The starting design is a 116-residue nanobody, modelled against a bacterial winged helix family transcriptional regulator. It lies across a largely helical surface, making contact through all three CDR loops and part of its framework. Every structure and binding effect here is a computed estimate, not a measurement.

Target: MKKIGIVIREIFPGLEIHLKEQTVYKDGIQIPFSHYEFFTLYYVAKHPGWVFTKKQIYEAVWKQPAENCEAVVTNTISHIRKKLDQENPKDGYIKTVVNSGYKFEA

Starting design: EVQLVESGGGLVQAGGSLRLSCAASGSISSVHLAGWYRQAPGKQRVVVASILSTGTAAYSNSVKGRFTISRDNAKNTVYLQMNSLKPEDTAVYYCWLVFDDYSEYWGQGTQVTVSS

Numbering is sequential along each chain, not an antibody scheme. Binder CDR2 and nearby framework cover target His47, Trp50, Glu59 and Ala60, while CDR3 reaches target Phe39, Tyr42, Lys46 and Lys63. Each round makes substitutions in the running best, initially this design.

We begin with E104Y in CDR3. Binder Glu104 rests against target Leu19, hydrogen-bonds to Tyr42 and forms a salt bridge with Lys46. Honestly, the mutant looks like a big step backward in predicted binding. No reliable bound arrangement emerges, probably because tyrosine is bulkier and has no charge to offer the lysine.

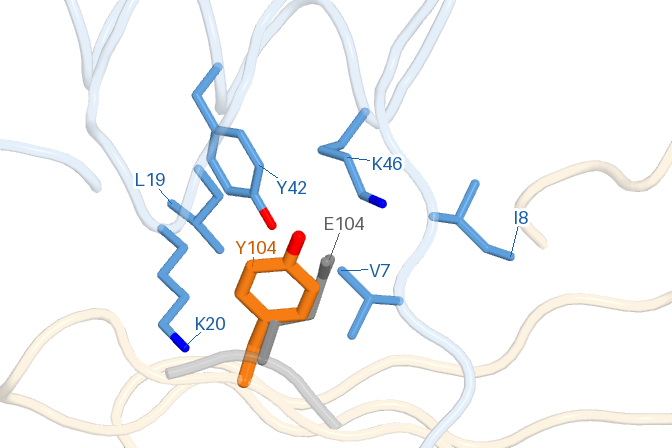
E104Y laid onto the earlier pose near target Leu19, Tyr42 and Lys46, with the old side chain gray, the new one orange and target residues blue. In every panel, a dashed line is a polar contact in that particular model; some don't hold up in repeat predictions, and the text doesn't count them.

Round 2 is T56D+A58L+Y105F. Binder Thr56 hydrogen-bonds to target Glu59, Ala58 sits against target Trp50, and Tyr105 has no regular partner. Scoring suggests poorer binding. Leu58 reaches target Phe52 as well as Trp50, but the hydrogen bond goes, as does binder Asp100's salt bridge to target Lys63. Asp56 may be repelled by target Glu59, though the three effects cannot be separated.

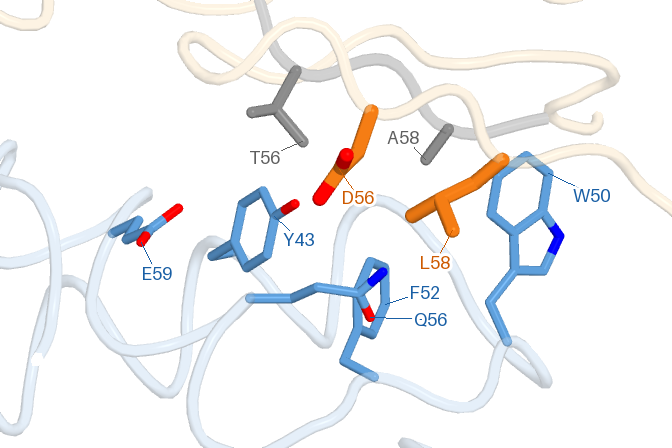
A58L and T56D with target Trp50, Phe52, Gln56 and Glu59.

Next comes L52I+T54K+A58M, all in CDR2. Binder Leu52 lies against target Glu59 and Ala60, Thr54 grazes target Glu59, and Ala58 meets target Trp50. The combination is predicted to strengthen binding and becomes the running best. Ile52 keeps leucine's partners, Lys54 brushes target Pro65, and Met58 spans target Trp50, Phe52 and Gln56. Flexible, nonpolar methionine plausibly suits that aromatic patch, but this round alone cannot assign credit.

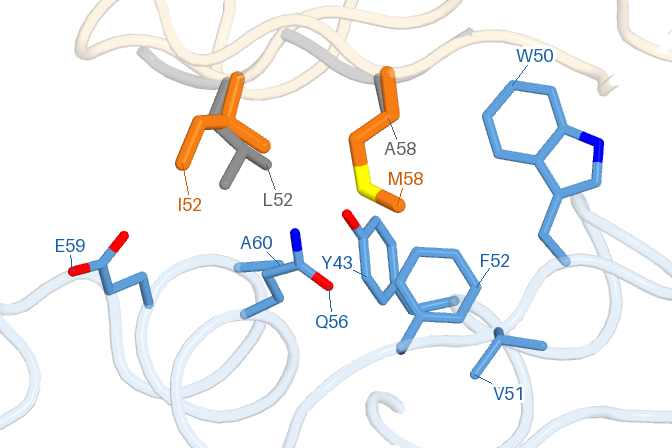
L52I and A58M with target Trp50, Phe52, Gln56, Glu59 and Ala60.

Round 4 tries M58N+V98L+D100Q. Besides altering binder Met58 on its patch, it replaces Val98, which skims target Tyr42, and Asp100, which holds target Lys63 by a salt bridge and a backbone hydrogen bond. The mutant should bind far less avidly than the running best. Its placement is uncertain. Losing both nonpolar coverage and a charge pair could explain that.

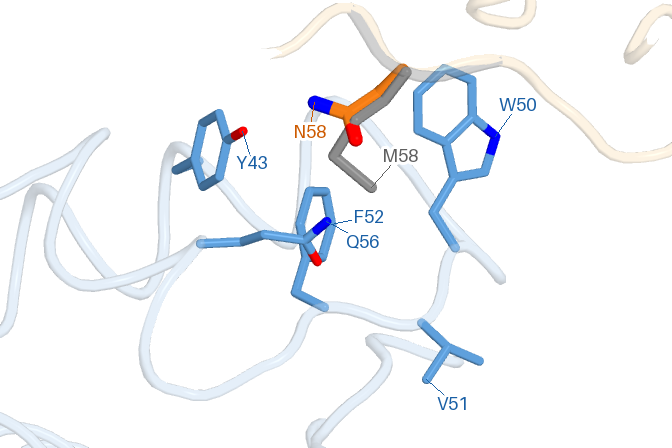
M58N laid onto the earlier pose beside target Trp50, Phe52 and Gln56.

Now consider Y102I. Binder Tyr102 hydrogen-bonds to target His35 and nestles among His35, Phe39 and Lys63. In the prediction, this looks like a step backward. Ile102 retains only target Phe39, suggesting that a short branched chain cannot cover the surface a ring does.

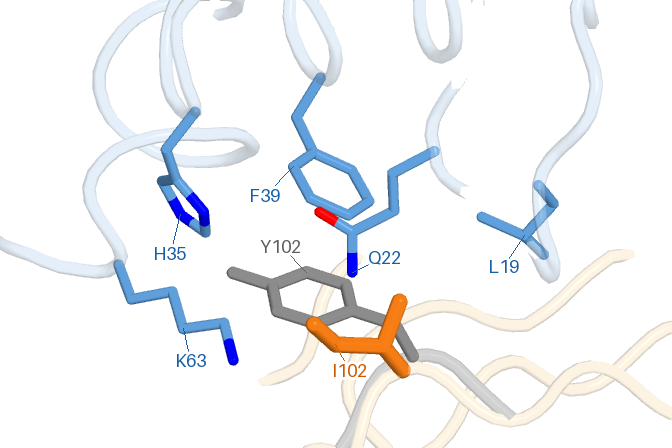
Y102I with target His35, Phe39 and Lys63.

Round 6 combines I52F+Y59I+Y102H. Binder Ile52 contacts target Glu59 and Ala60, Tyr59 just reaches target Trp50, and Tyr102 sits by target His35, Phe39 and Lys63. The calculation suggests poorer binding. Binder Phe52 meets target Tyr43, Phe52 and Ala60, Ile59 stays peripheral, and His102 keeps only target Phe39. The smaller ring at 102 may contribute, but it is not tested alone.

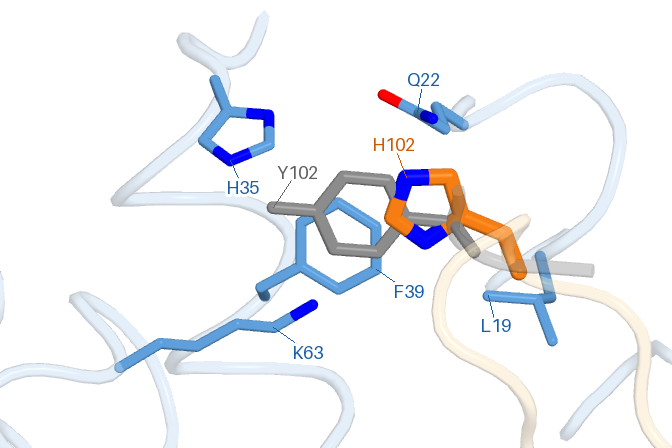
Y102H with target His35, Phe39 and Lys63.

In S50N+M58F+Y59E, binder Ser50 starts out pressed against target His47 and hydrogen-bonded to it. Met58 covers the aromatic patch, with Tyr59 at the edge of target Trp50. These substitutions are predicted to weaken binding sharply. The model settles on no dependable complex. Larger side chains at 50 and 58 might crowd this surface, although the new charge could also matter.

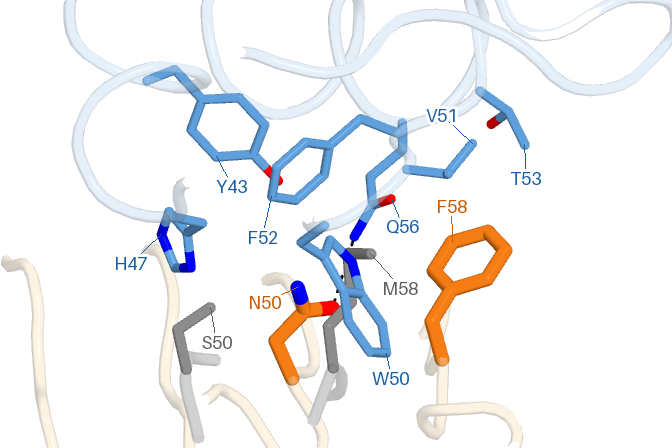
M58F and S50N with target His47, Trp50, Phe52 and Gln56.

Round 8 is S50N+T56K+Y102Q. It replaces binder Ser50 at target His47, Thr56, now only grazing target Glu59, and Tyr102 at target His35, Phe39 and Lys63. We expect much weaker binding than the running best, and again the binding mode is unresolved. S50N is shared with the previous round, which makes it a suspect, but removing the ring at 102 could be costly too.

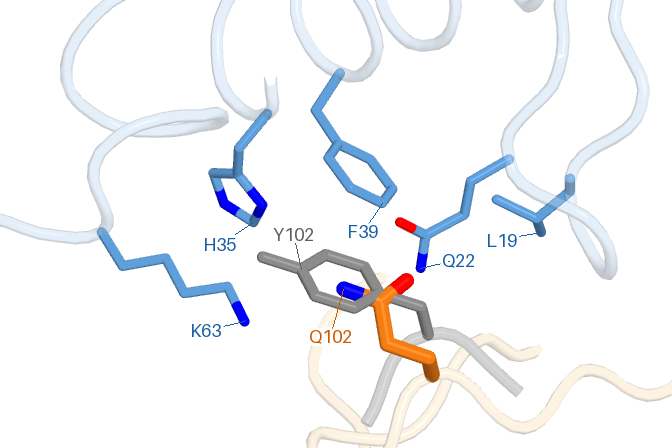
Y102Q laid onto the earlier pose near target His35, Phe39 and Lys63.

I52L+M58V+D100E keeps each residue's chemical class. Binder Ile52 touches target Glu59 and Ala60, Met58 lies over target Trp50, Phe52 and Gln56, and Asp100 pairs with target Lys63. Frankly, predicted binding takes a large step backward. There are no trustworthy contacts to inspect. Valine may be too short for the patch, and glutamate carries its charge farther out than aspartate.

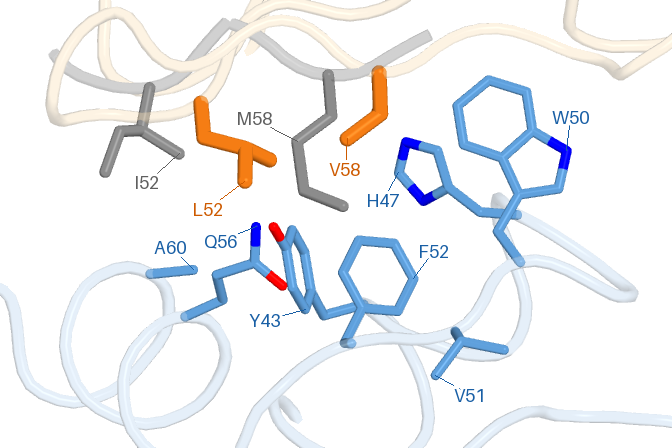
M58V and I52L with target Trp50, Phe52, Gln56 and Ala60.

Round 10 takes I52F alone, replacing the binder isoleucine against target Glu59 and Ala60. Scoring points to poorer binding. The ring reaches target Phe52 and keeps Ala60 but leaves Glu59, while binder His32 stops packing against target Ala60. The extra bulk perhaps disturbs the local fit.

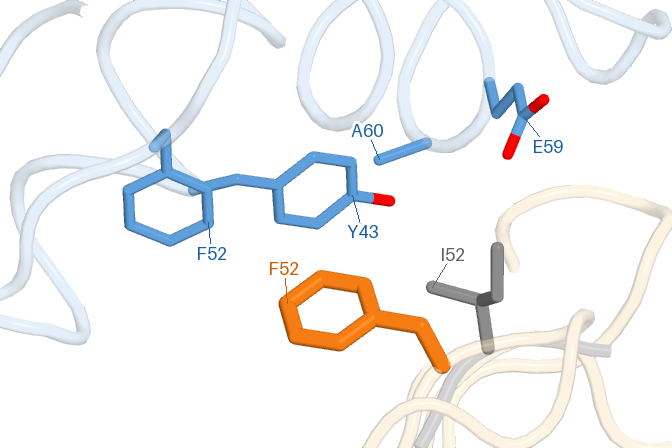
I52F with target Tyr43, Phe52, Glu59 and Ala60.

M58A restores the binder's original alanine where methionine touches target Trp50, Phe52 and Gln56. It greatly weakens predicted binding. Ala58 reaches only target Trp50, and binder Tyr102 also loses its packing with target His35. This single substitution shows that Met58 matters in the model, probably through its reach across the patch.

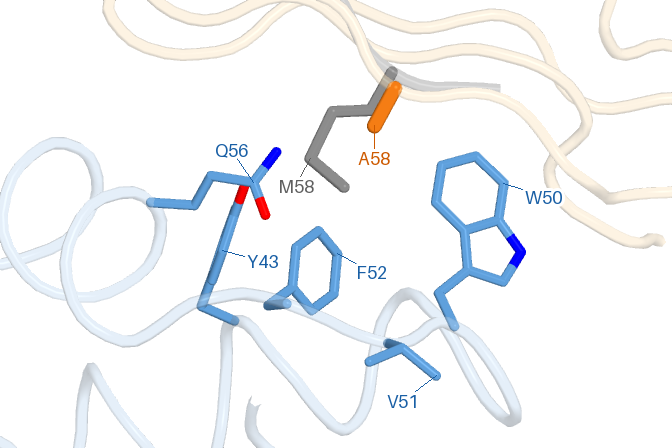
M58A with target Trp50, Phe52 and Gln56.

Round 12, H32N+Y102F+E104D, alters three hydrogen-bonding residues. Binder His32 bonds to the backbone of target Ala60 and leans on Lys63, Tyr102 bonds to target His35, and Glu104 engages target Tyr42 and Lys46. The mutant should bind far less avidly. No convincing pose is found. Phenylalanine lacks the hydroxyl and the other replacements are shorter, so several polar links may fail together.

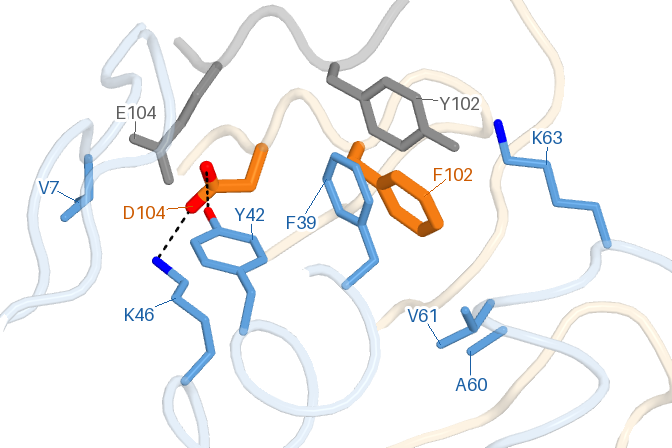
Y102F and E104D with target Phe39, Tyr42, Lys46 and Lys63.

E104Y returns, now in the design carrying Met58, where binder Glu104 still meets target Leu19, Tyr42 and Lys46. Once more it looks like a major setback for predicted binding, with no secure placement. The CDR2 changes apparently cannot compensate for losing this carboxylate.

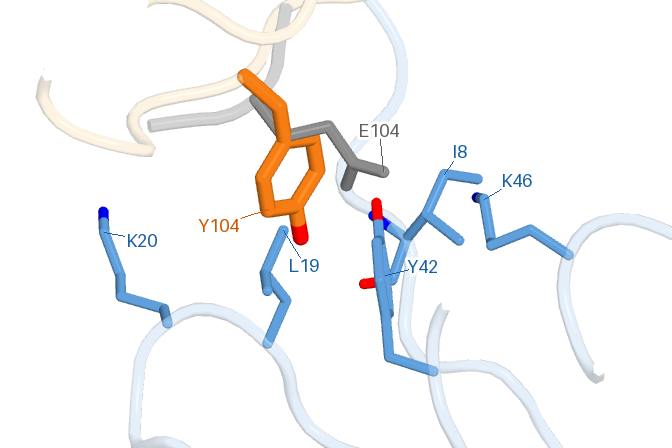
E104Y laid onto the earlier pose near target Leu19, Tyr42 and Lys46.

Round 14 is the reversion K54T, at a binder lysine that only brushes target Pro65. Scoring suggests better binding, and this becomes the running best. Thr54 lightly touches target Glu59, so the contacts do not explain the gain. Round 3 evidently improved despite its lysine.

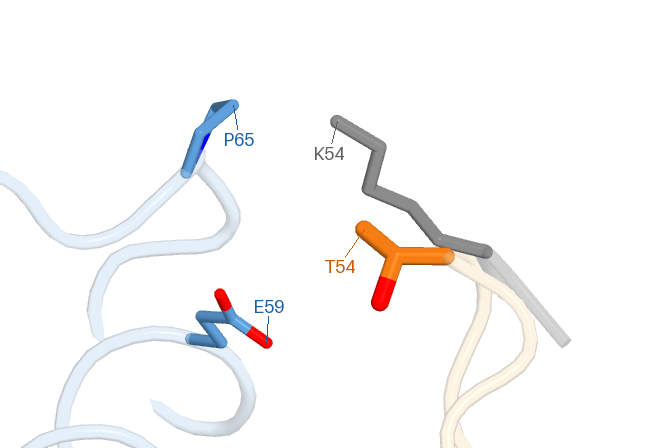
K54T with target Glu59 and Pro65.

Y102I is then tried with Thr54 restored. Binder Tyr102 still contacts target His35, Phe39 and Lys63. The substitution is predicted to weaken binding. Ile102 touches target Leu19 and Phe39, while binder Trp96 loses target Tyr42 and His47. Nonpolar character alone seems insufficient at 102.

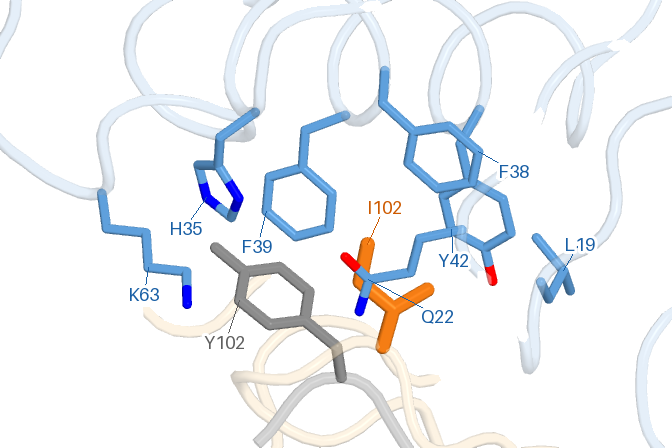
Y102I with target Leu19, His35, Phe39 and Lys63.

Round 16 is I52L+Y102I+S103N. Binder Ile52 now rests on target Tyr43, Glu59 and Ala60, Tyr102 has the same partners as before, and Ser103 has no lasting contact. This mutant should bind much less avidly than the running best. Leu52 loses target Glu59, Ile102 merely grazes target Leu19, and Asn103 stays unengaged. Binder Met58 also releases target Gln56, so loosening in both loops may account for the drop.

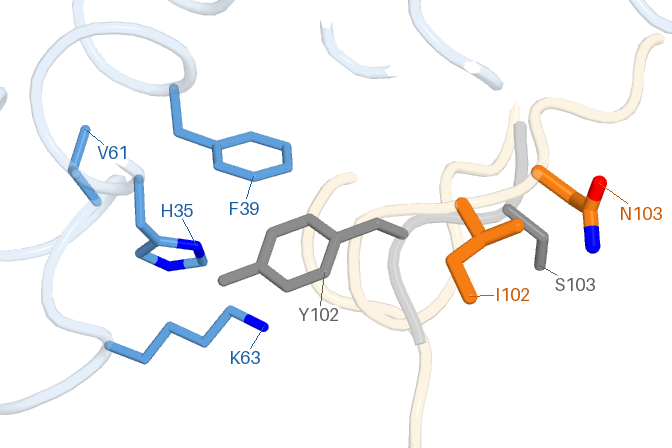
Y102I and S103N with target His35, Phe39, Val61 and Lys63.

I52V+Y59F+Y102I changes binder Ile52 and Tyr102 at those same sites, plus Tyr59 on the fringe of target Trp50. The computed result looks like a step backward. Val52 loses target Glu59, Phe59 remains marginal, and Ile102 lies against target Gln22, Phe38, Phe39 and Tyr42. These contacts apparently do not make up for what is lost, including the ring's hold on target Lys63.

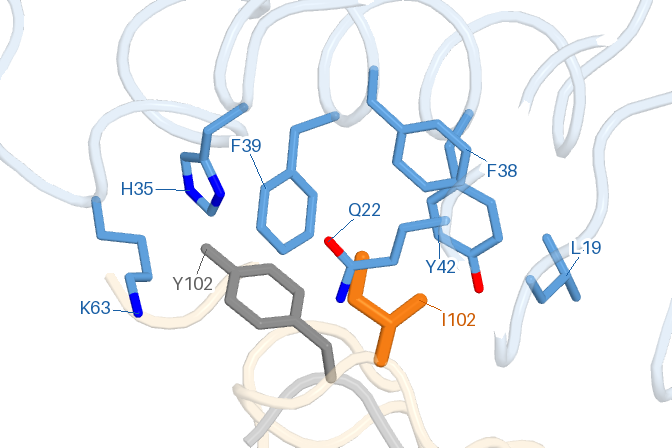
Y102I with target Gln22, Phe38, Phe39 and Tyr42.

Round 18 tries Y102W, replacing the binder tyrosine that hydrogen-bonds to target His35 and packs with Phe39 and Lys63. Scoring suggests better binding, and it becomes the running best. Trp102 gives up target His35 but keeps Phe39 and Lys63 and adds Tyr42 and Val61. Binder Glu104 also gains target Ile8. The broad indole ring seems to cover enough surface to outweigh the lost hydrogen bond.

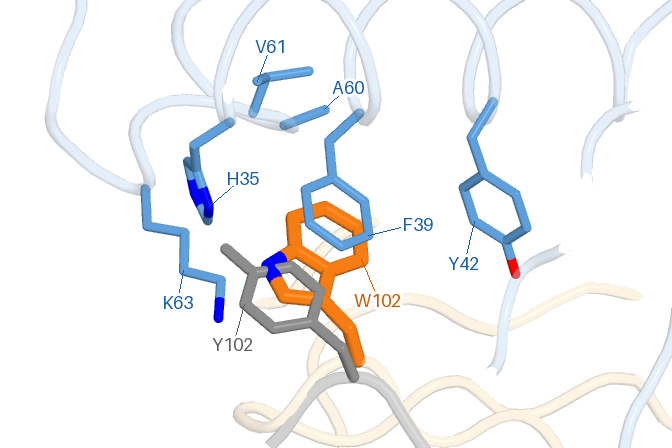
Y102W with target His35, Phe39, Tyr42, Val61 and Lys63.

Round 19 is M58S+D100E+W102Y. Binder Met58 covers target Trp50, Phe52 and Gln56, Asp100 makes a backbone hydrogen bond to target Lys63, and Trp102 spans target Phe39, Tyr42, Val61 and Lys63. The combination strongly weakens predicted binding, and the nanobody shifts. Ser58 hydrogen-bonds to target Glu59, Glu100 keeps the backbone bond, and Tyr102 packs with target Phe39 and Lys63 while bonding to the Val61 backbone. The new polar links probably cannot repay the lost packing.

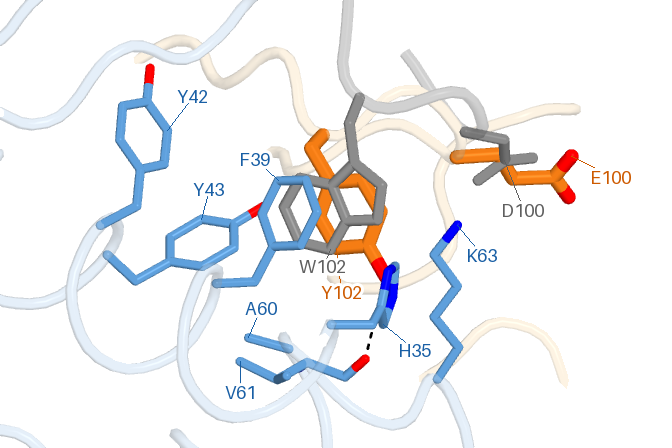
W102Y and D100E with target Phe39, Tyr42, Val61 and Lys63.

The best design overall is that of round 18, carrying L52I+A58M+Y102W. It has a confidently modelled interface and is predicted to bind far better than the start.

Final design: EVQLVESGGGLVQAGGSLRLSCAASGSISSVHLAGWYRQAPGKQRVVVASIISTGTAMYSNSVKGRFTISRDNAKNTVYLQMNSLKPEDTAVYYCWLVFDDWSEYWGQGTQVTVSS

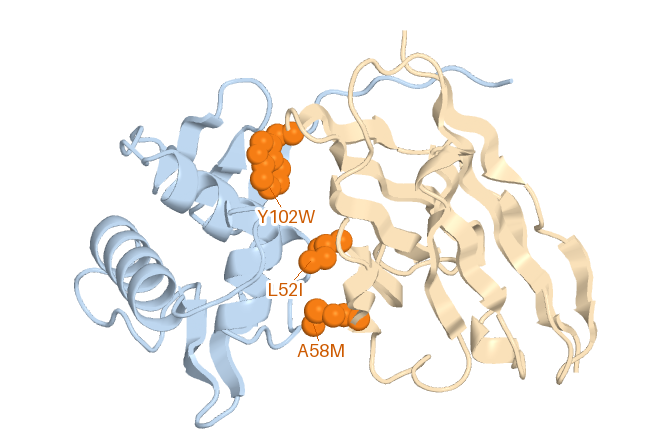
The final complex, with the target pale blue, the binder pale orange and side chains that differ from the start as orange spheres.

For this target, the predictions favor broad packing at two sites alongside a charge pair. Binder position 58 does best with long, flexible methionine over target Trp50, Phe52 and Gln56. Position 102 favors a large aromatic ring, preferably tryptophan, against target Phe39, Tyr42, Val61 and Lys63. Position 104 favors keeping glutamate for target Tyr42 and Lys46. At 52, isoleucine is preferred to phenylalanine beside target Glu59 and Ala60, although its advantage over leucine is never isolated. Binder His32, Ser50 and Asp100 are prudent to keep, with the caveat that they were changed only in combinations. The predictions argue against a short side chain at 58, isoleucine at 102, lysine at 54 and tyrosine in place of the glutamate at 104.